# Substitutions in a minibinder against the cAMP receptor protein

The target was the bacterial cAMP receptor protein.

Target sequence: MSIMEASPTRESDLFKGVSQRVISEIGKSSEEVSFKKDAVIFRADEDAHYLYVLVEGEVDIVVLEKENMHFKVIRPGEIFGWSALVEPYTYSAMARCVAGVKAIRIARDSIENAVKRHPDEGLIIYKHLMGIIAQRLRNAYQYIYRQK

Starting binder: MEEEEDREIEIFAVWADKQVYIVFLVFYKRVEKRIKNPEKRKEVEKEIKRFERYIKRKEEKLKKLLQ

Co-folded model of the target and the binder:
Amino acid sequence: MSIMEASPTRESDLFKGVSQRVISEIGKSSEEVSFKKDAVIFRADEDAHYLYVLVEGEVDIVVLEKENMHFKVIRPGEIFGWSALVEPYTYSAMARCVAGVKAIRIARDSIENAVKRHPDEGLIIYKHLMGIIAQRLRNAYQYIYRQK
Amino acid sequence: MEEEEDREIEIFAVWADKQVYIVFLVFYKRVEKRIKNPEKRKEVEKEIKRFERYIKRKEEKLKKLLQ
Repeated sequence: MSIMEASPTRESDLFKGVSQRVISEIGKSSEEVSFKKDAVIFRADEDAHYLYVLVEGEVDIVVLEKENMHFKVIRPGEIFGWSALVEPYTYSAMARCVAGVKAIRIARDSIENAVKRHPDEGLIIYKHLMGIIAQRLRNAYQYIYRQK
Repeated sequence: MEEEEDREIEIFAVWADKQVYIVFLVFYKRVEKRIKNPEKRKEVEKEIKRFERYIKRKEEKLKKLLQ
């Protein structure tokens, strides 16, 4: 059983409805990684080679530090770092650990190869990602209007 | 001024909407030619056209707001 078949990954926001076969294929090149409190997983403008599925802990996504625009990643299965899948493949925010963090690190190429080989399931993955992106935009609007 | 802040917020919102739909377009184009089921491919093509129209509309709105 691969680390991708563990409950937080299988039930993740990105992989719901995707077959175990495709999840296992992605998992062969995925890795569980650990970070200590206050570690920075990635910074804005860095080359984005990986996306992450939260397993345990809490990550703060700092979009605009001066404007105090932050988003929390706290639920097992939540995705962060999805800029790795979108040109120009650079992170748009900093990811900082609020507590000790365990996450599954997934290479961009693993997702792209799975999409090429399994386009119907690739569409499922992309539809989930579109929903995540749309919700982040709506949350940003609500945050901006509250600051008025 | 509050009116200047509202204008800047609107410009950001329109730009952000546009950027999000550009991402949606890219995702759908990556799968379009690989989907073999004709009905599903046609639905993907329809969504691609919808995204393109949305992006064009936002580009036009940005031009007006920046003038």

However plausible, the structures and binding effects described here were computed, not measured.

## 1. Y28F

Predicted affinity for the Y28F variant fell sharply. Y28, on the binder's first helix, had rested against the target's L123 and M130. Phenylalanine kept the ring and removed only the hydroxyl, yet the binder no longer settled into a reliable pose. The old contacts did not explain so large an effect, and the starting design remained the baseline.

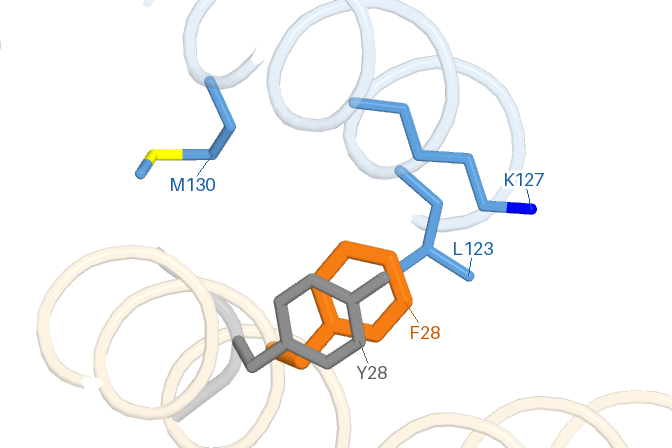
Y28F beside target L123, K127 and M130, with the old side chain in gray, the new one in orange and the target's residues in blue. Dashes in these pictures mark polar contacts in a single prediction; some don't hold up in repeat predictions, and the text doesn't count them.

## 2. F12Y+A13F+F27K

In the prediction, the F12Y+A13F+F27K variant seemed to bind far more strongly than the baseline. All three positions lay on the first helix. A13 had contacted only the target's Y141, partly through a backbone hydrogen bond. F13 lost that bond but spread across target L137, A140, Y141 and I144, a nonpolar patch suited to a broad ring.

F27 had lain against target V86, Y126, L129, M130 and I133. K27 kept Y126 and hydrogen-bonded to the backbone of target L85, while the binder's R30 lost its own bond there. Position 12, which had grazed target I144, made no lasting contact as tyrosine. Elsewhere, binder Y21 reached target M130 as binder Y28 left it, and binder F24 gained target Y126. The credit could not be divided, and all three substitutions entered the baseline.

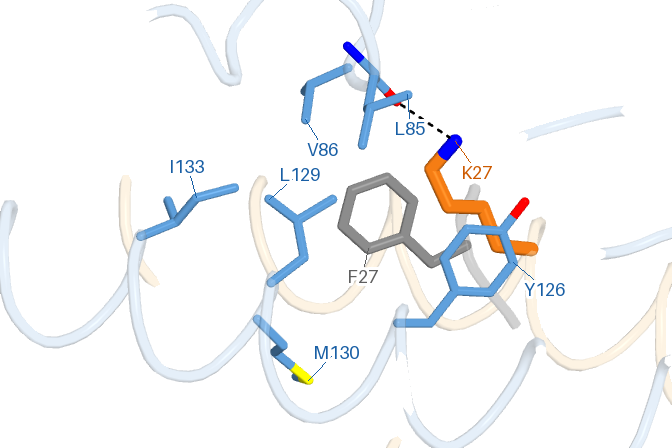
F27K with target L85, V86, Y126, L129, M130 and I133.

## 3. L25A+R34D+K40A

The L25A+R34D+K40A variant was predicted to bind far less strongly than the baseline. No dependable pose emerged. Binder L25 had made no lasting target contact, but R34, late in the first helix, had leaned on target K116 and P119, and K40, on the second helix, on target D120. Replacing both basic residues made the binder more negative near that aspartate, which may have hurt, as might the lower helix propensity of D34. None was kept.

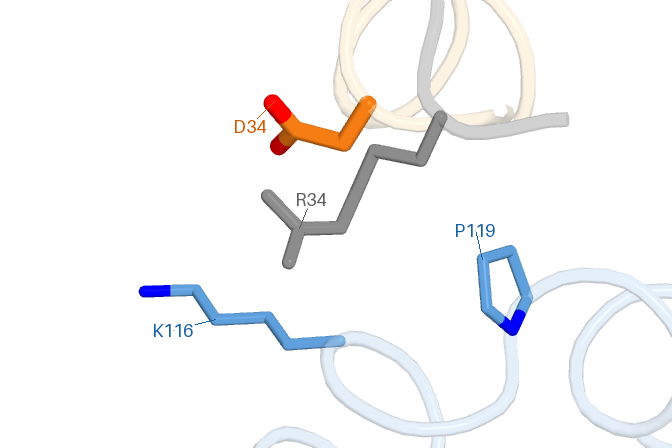
R34D near target K116 and P119.

## 4. Y28F

Bearing Y28F on the newer baseline, the binder was predicted to bind less strongly. This time it held a pose. Y28 had touched only target L123, whereas F28 also reached target Y126 and K127, and binder E47 formed a salt bridge with that lysine. These added contacts did not explain the decline, and tyrosine was retained.

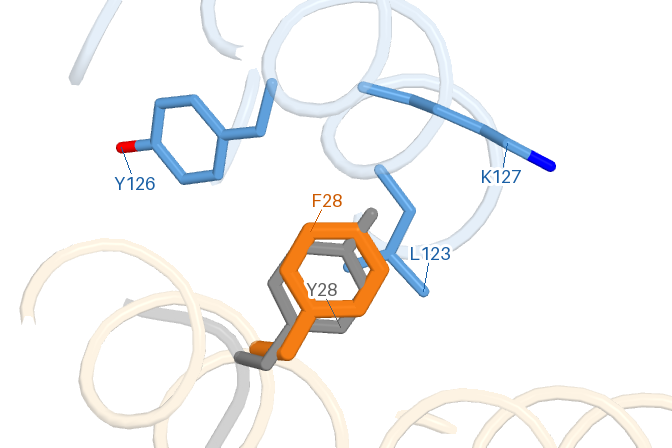
Y28F among target L123, Y126 and K127.

## 5. E2D+K27D+F51Y

E2D+K27D+F51Y left the design a much weaker predicted binder, without a well-defined pose. Binder E2, near the N-terminus, had only brushed target K148. K27 had hydrogen-bonded to the target's L85 backbone, and a short, negative aspartate could not replace lysine as a donor. F51, on the second helix, had contacted target M130, so tyrosine may have brought a hydroxyl into nonpolar surroundings. Either change could have contributed, and the baseline stood.

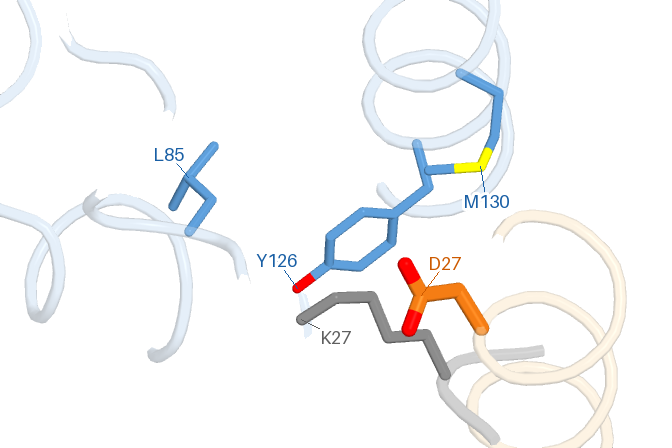
K27D with target L85, Y126 and M130.

## 6. K40L+K49A+E60A

Predicted affinity went down for K40L+K49A+E60A. On the binder's second helix, L40 kept the lysine's contact with target D120 and added target L123, while positions 49 and 60 had no persistent target contact before or after. Losing a positive charge beside D120, or altering the binder's own surface charges, may have outweighed the extra packing. The set was dropped.

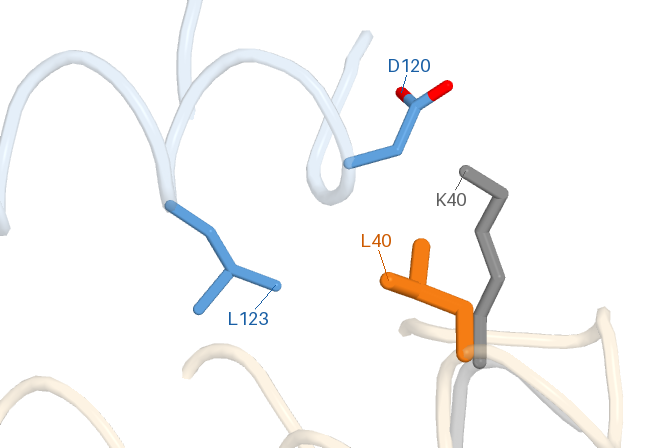
K40L beside target D120 and L123.

## 7. F13M+D17Y+Y21L

The modelled F13M+D17Y+Y21L variant appeared to bind far more weakly than the baseline. Along the binder's first helix, M13 kept target L137 and Y141 but gave up A140 and I144, and L21 lost the tyrosine's contact with target M130. Y17 packed against target L137, which aspartate had only skimmed. That gain apparently could not make up for removing the other rings, and nothing was carried forward.

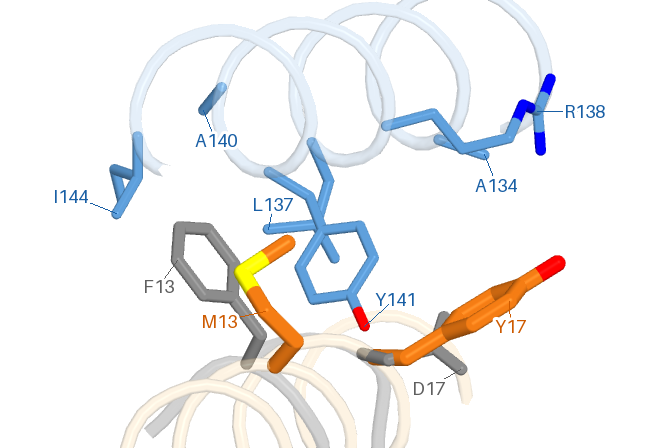
F13M and D17Y with target A134, L137, R138, A140, Y141 and I144.

## 8. D6L+Y21L+V31A

Assessed for binding, D6L+Y21L+V31A was predicted to be far weaker than the baseline. Each of these first-helix substitutions gave something up. L6 still touched target Y145, but lost the aspartate's backbone hydrogen bond to it and the salt bridge to target K148. L21 again missed target M130. V31 had nestled among target P119, L123 and Y126, whereas the smaller alanine reached only L123. The losses probably added up, and the baseline was unchanged.

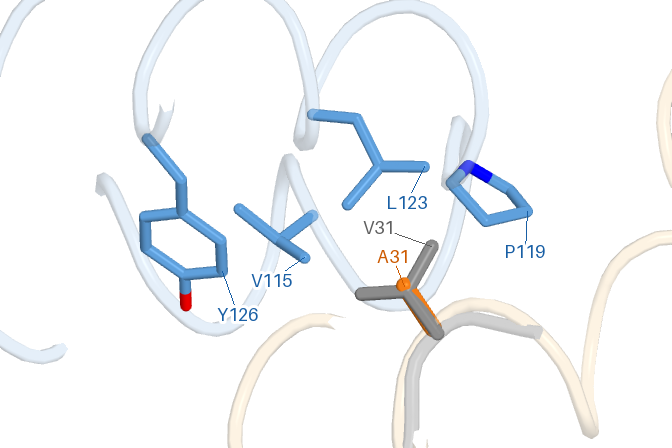
V31A with target V115, P119, L123 and Y126.

## 9. I35L

With I35L, the binder was predicted to bind more strongly. In the loop between the binder's helices, isoleucine had contacted target P119, and leucine touched both P119 and D120. The side chains are equal in size, but leucine branches farther from the backbone, which probably fitted this edge of the site better. Here the gain belonged to a single substitution, and L35 joined the baseline.

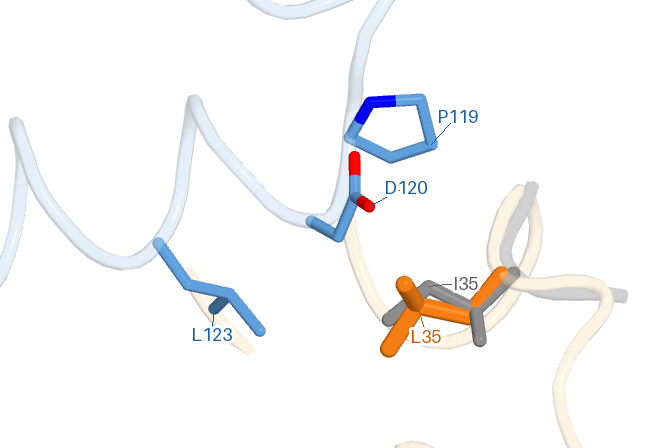
I35L beside target P119, D120 and L123.

## 10. D17F+V26R+Y28F

D17F+V26R+Y28F made the design a stronger predicted binder. D17 had hardly reached target L137, whereas F17 lay against target A134, L137 and R138, on a largely nonpolar stretch of helix better suited to a ring than a carboxylate. V26 had made no stable contact, but the long, positive R26 formed a salt bridge with E87 in a target loop. F28 kept target L123 and added K127.

All three entered the baseline. Since Y28F alone had twice lowered predicted binding, it may have been carried by the other two, or may have behaved differently in this background.

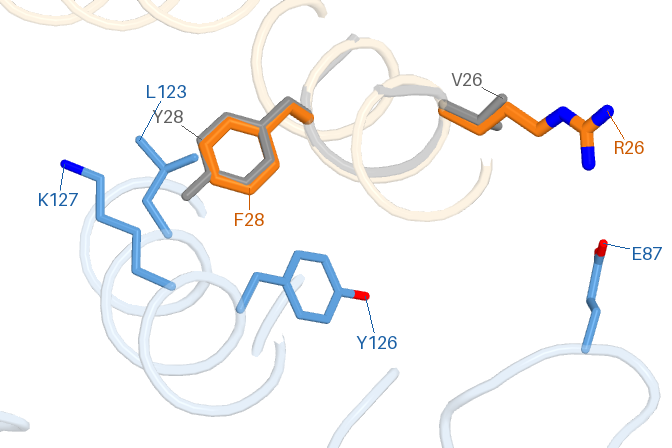
Y28F and V26R with target E87, L123, Y126 and K127.

## 11. D6L+K27F+R34M

Computed affinity dropped steeply for D6L+K27F+R34M, and no reliable pose was found. By then binder D6 only grazed target Y145, while R34 still contacted target K116 and P119. Restoring phenylalanine at binder position 27 removed the group that had hydrogen-bonded to the target's L85 backbone. That was a plausible contributor, although the starting design had held a pose with F27. The variant was set aside.

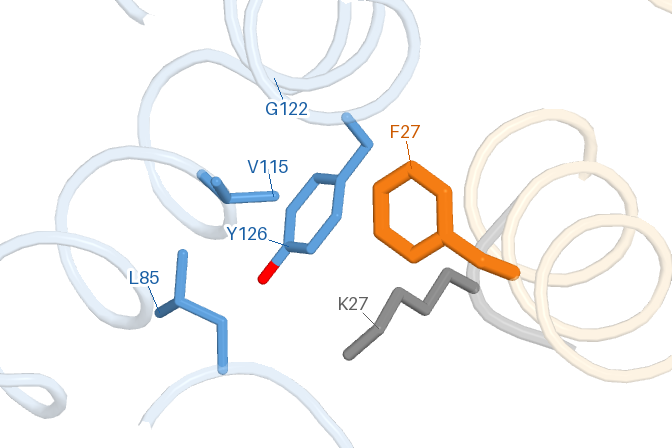
K27F with target L85, V115, G122 and Y126.

## 12. E8Q+R26K+K27L

The E8Q+R26K+K27L variant seemed, as modelled, to bind far less strongly than the baseline. Binder position 8 made no lasting contact in either form, and K26 preserved the salt bridge to target E87. L27 still packed against target Y126 but could not hydrogen-bond to the L85 backbone. That was the clearest loss, suggesting that lysine's amino group mattered as well as its aliphatic stem. The baseline was retained.

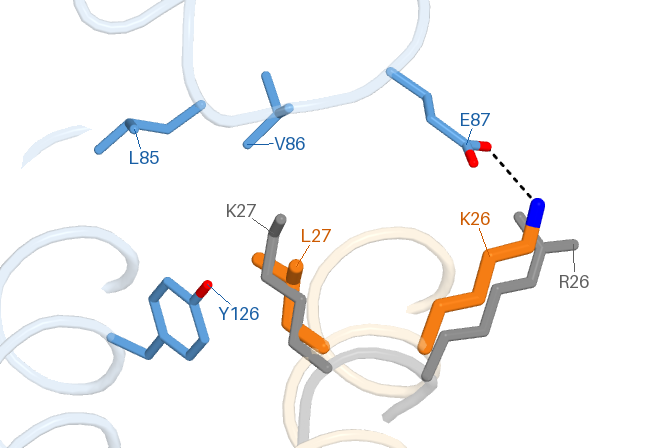
K27L and R26K with target L85, V86, E87 and Y126.

## 13. A16L

For A16L, the prediction was weaker binding than the baseline. Alanine, midway along the binder's first helix, already touched target L137, and leucine reached nothing new. The contacts gave no clear cause, though extra bulk may have crowded a close fit, with binder F13 and F17 also on L137. Alanine stayed.

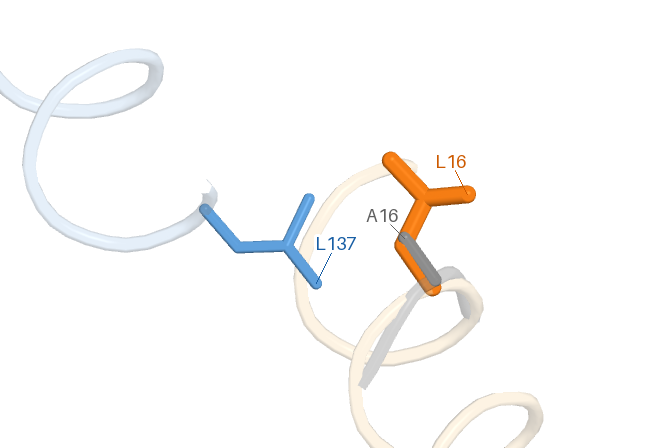
A16L against target L137.

## 14. E5V+Y21F+L35F

Carrying E5V+Y21F+L35F, the binder was expected to bind much less strongly. Near the binder's N-terminus, V5 lost the glutamate's salt bridge to target K148 and scarcely touched it. F21 kept target M130 but lacked the hydroxyl. In the loop, F35 added target L123 to P119 and D120, and binder R30 gained a salt bridge to target E87. The lost charge pair or an overfilled loop position might have been responsible, but the contacts did not settle it. None was adopted.

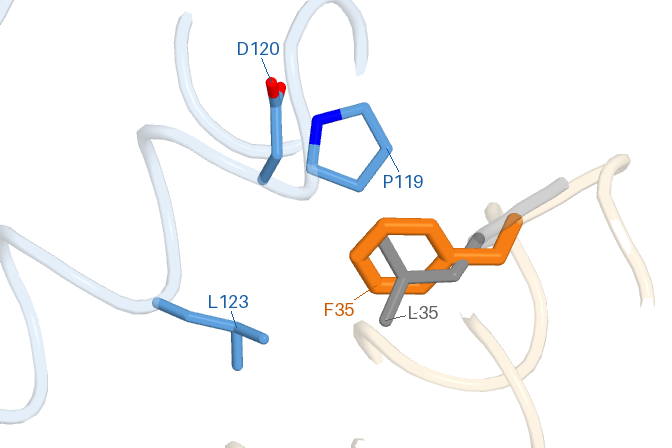
L35F with target P119, D120 and L123.

## 15. R34L

R34L left the design about as good a predicted binder as before. Arginine had lain against target K116 and P119, and leucine kept only P119. Neither the charge nor the reach to K116 therefore seemed essential, so the earlier decline with R34M more likely came from its companion substitutions. The baseline kept R34.

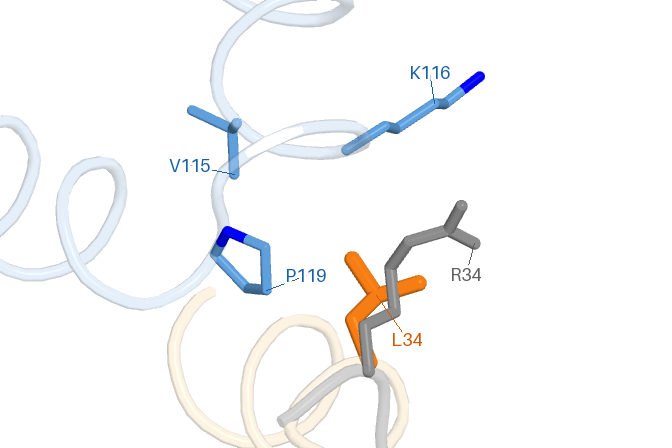
R34L near target V115, K116 and P119.

## 16. F17V+Y21K+V44T

Predicted affinity for F17V+Y21K+V44T was far lower. V17 kept target L137 but lost A134 and R138. K21 still touched target M130, though with a charged, flexible chain in place of a ring. On the binder's second helix, V44 had packed against target L123, which the more polar threonine barely reached. A new salt bridge from binder E47 to target K127 apparently could not offset the thinner nonpolar packing, and the baseline stood.

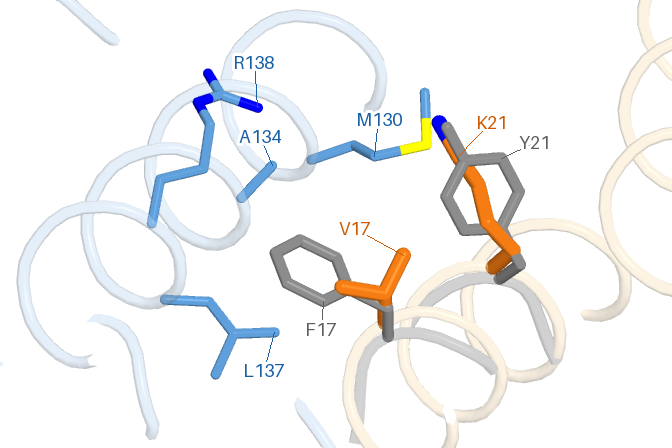
F17V and Y21K with target M130, A134, L137 and R138.

## The final design

The best design came from variant 10 and carried F12Y+A13F+D17F+V26R+F27K+Y28F+I35L. It had a confidently modelled interface and was predicted to bind far more strongly than the starting design.

Final binder: MEEEEDREIEIYFVWAFKQVYIVFLRKFKRVEKRLKNPEKRKEVEKEIKRFERYIKRKEEKLKKLLQ

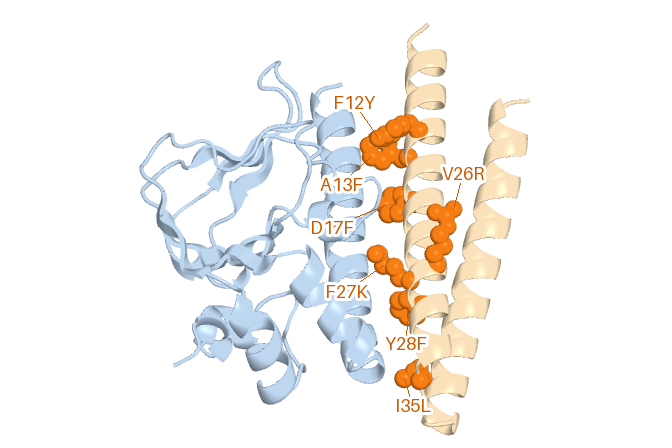
The whole final complex, with the target in pale blue, the binder in pale orange and the side chains that differ from the start as orange spheres.

## What this target wanted

The predictions favored a long binder helix presenting nonpolar side chains to the target's helical surface from L123 to I144. Rings at binder positions 13 and 17 covered the region around target L137, with a small alanine preferred at 16. Binder Y21, F24 and F51 gathered around target M130, supported by I9 and V20 toward the N-terminus and by V31 and V44 on target L123. In the binder's loop, leucine at 35 was favored over isoleucine.

Around this core, the favored design placed a lysine at 27 to hydrogen-bond with the target's L85 backbone, a positive residue at 26 opposite target E87, and a glutamate at 5 opposite target K148. Binder position 34 tolerated leucine, while the case for phenylalanine at 28 remained uncertain.

The predictions argued against enlarging A16, and against combinations that replaced binder K27, Y21 or K40, trimmed F13, F17 or V31, or made V44 polar. Because those combinations changed several residues at once, they gave weaker evidence about any one position. Extra contacts alone did not reliably improve predicted binding.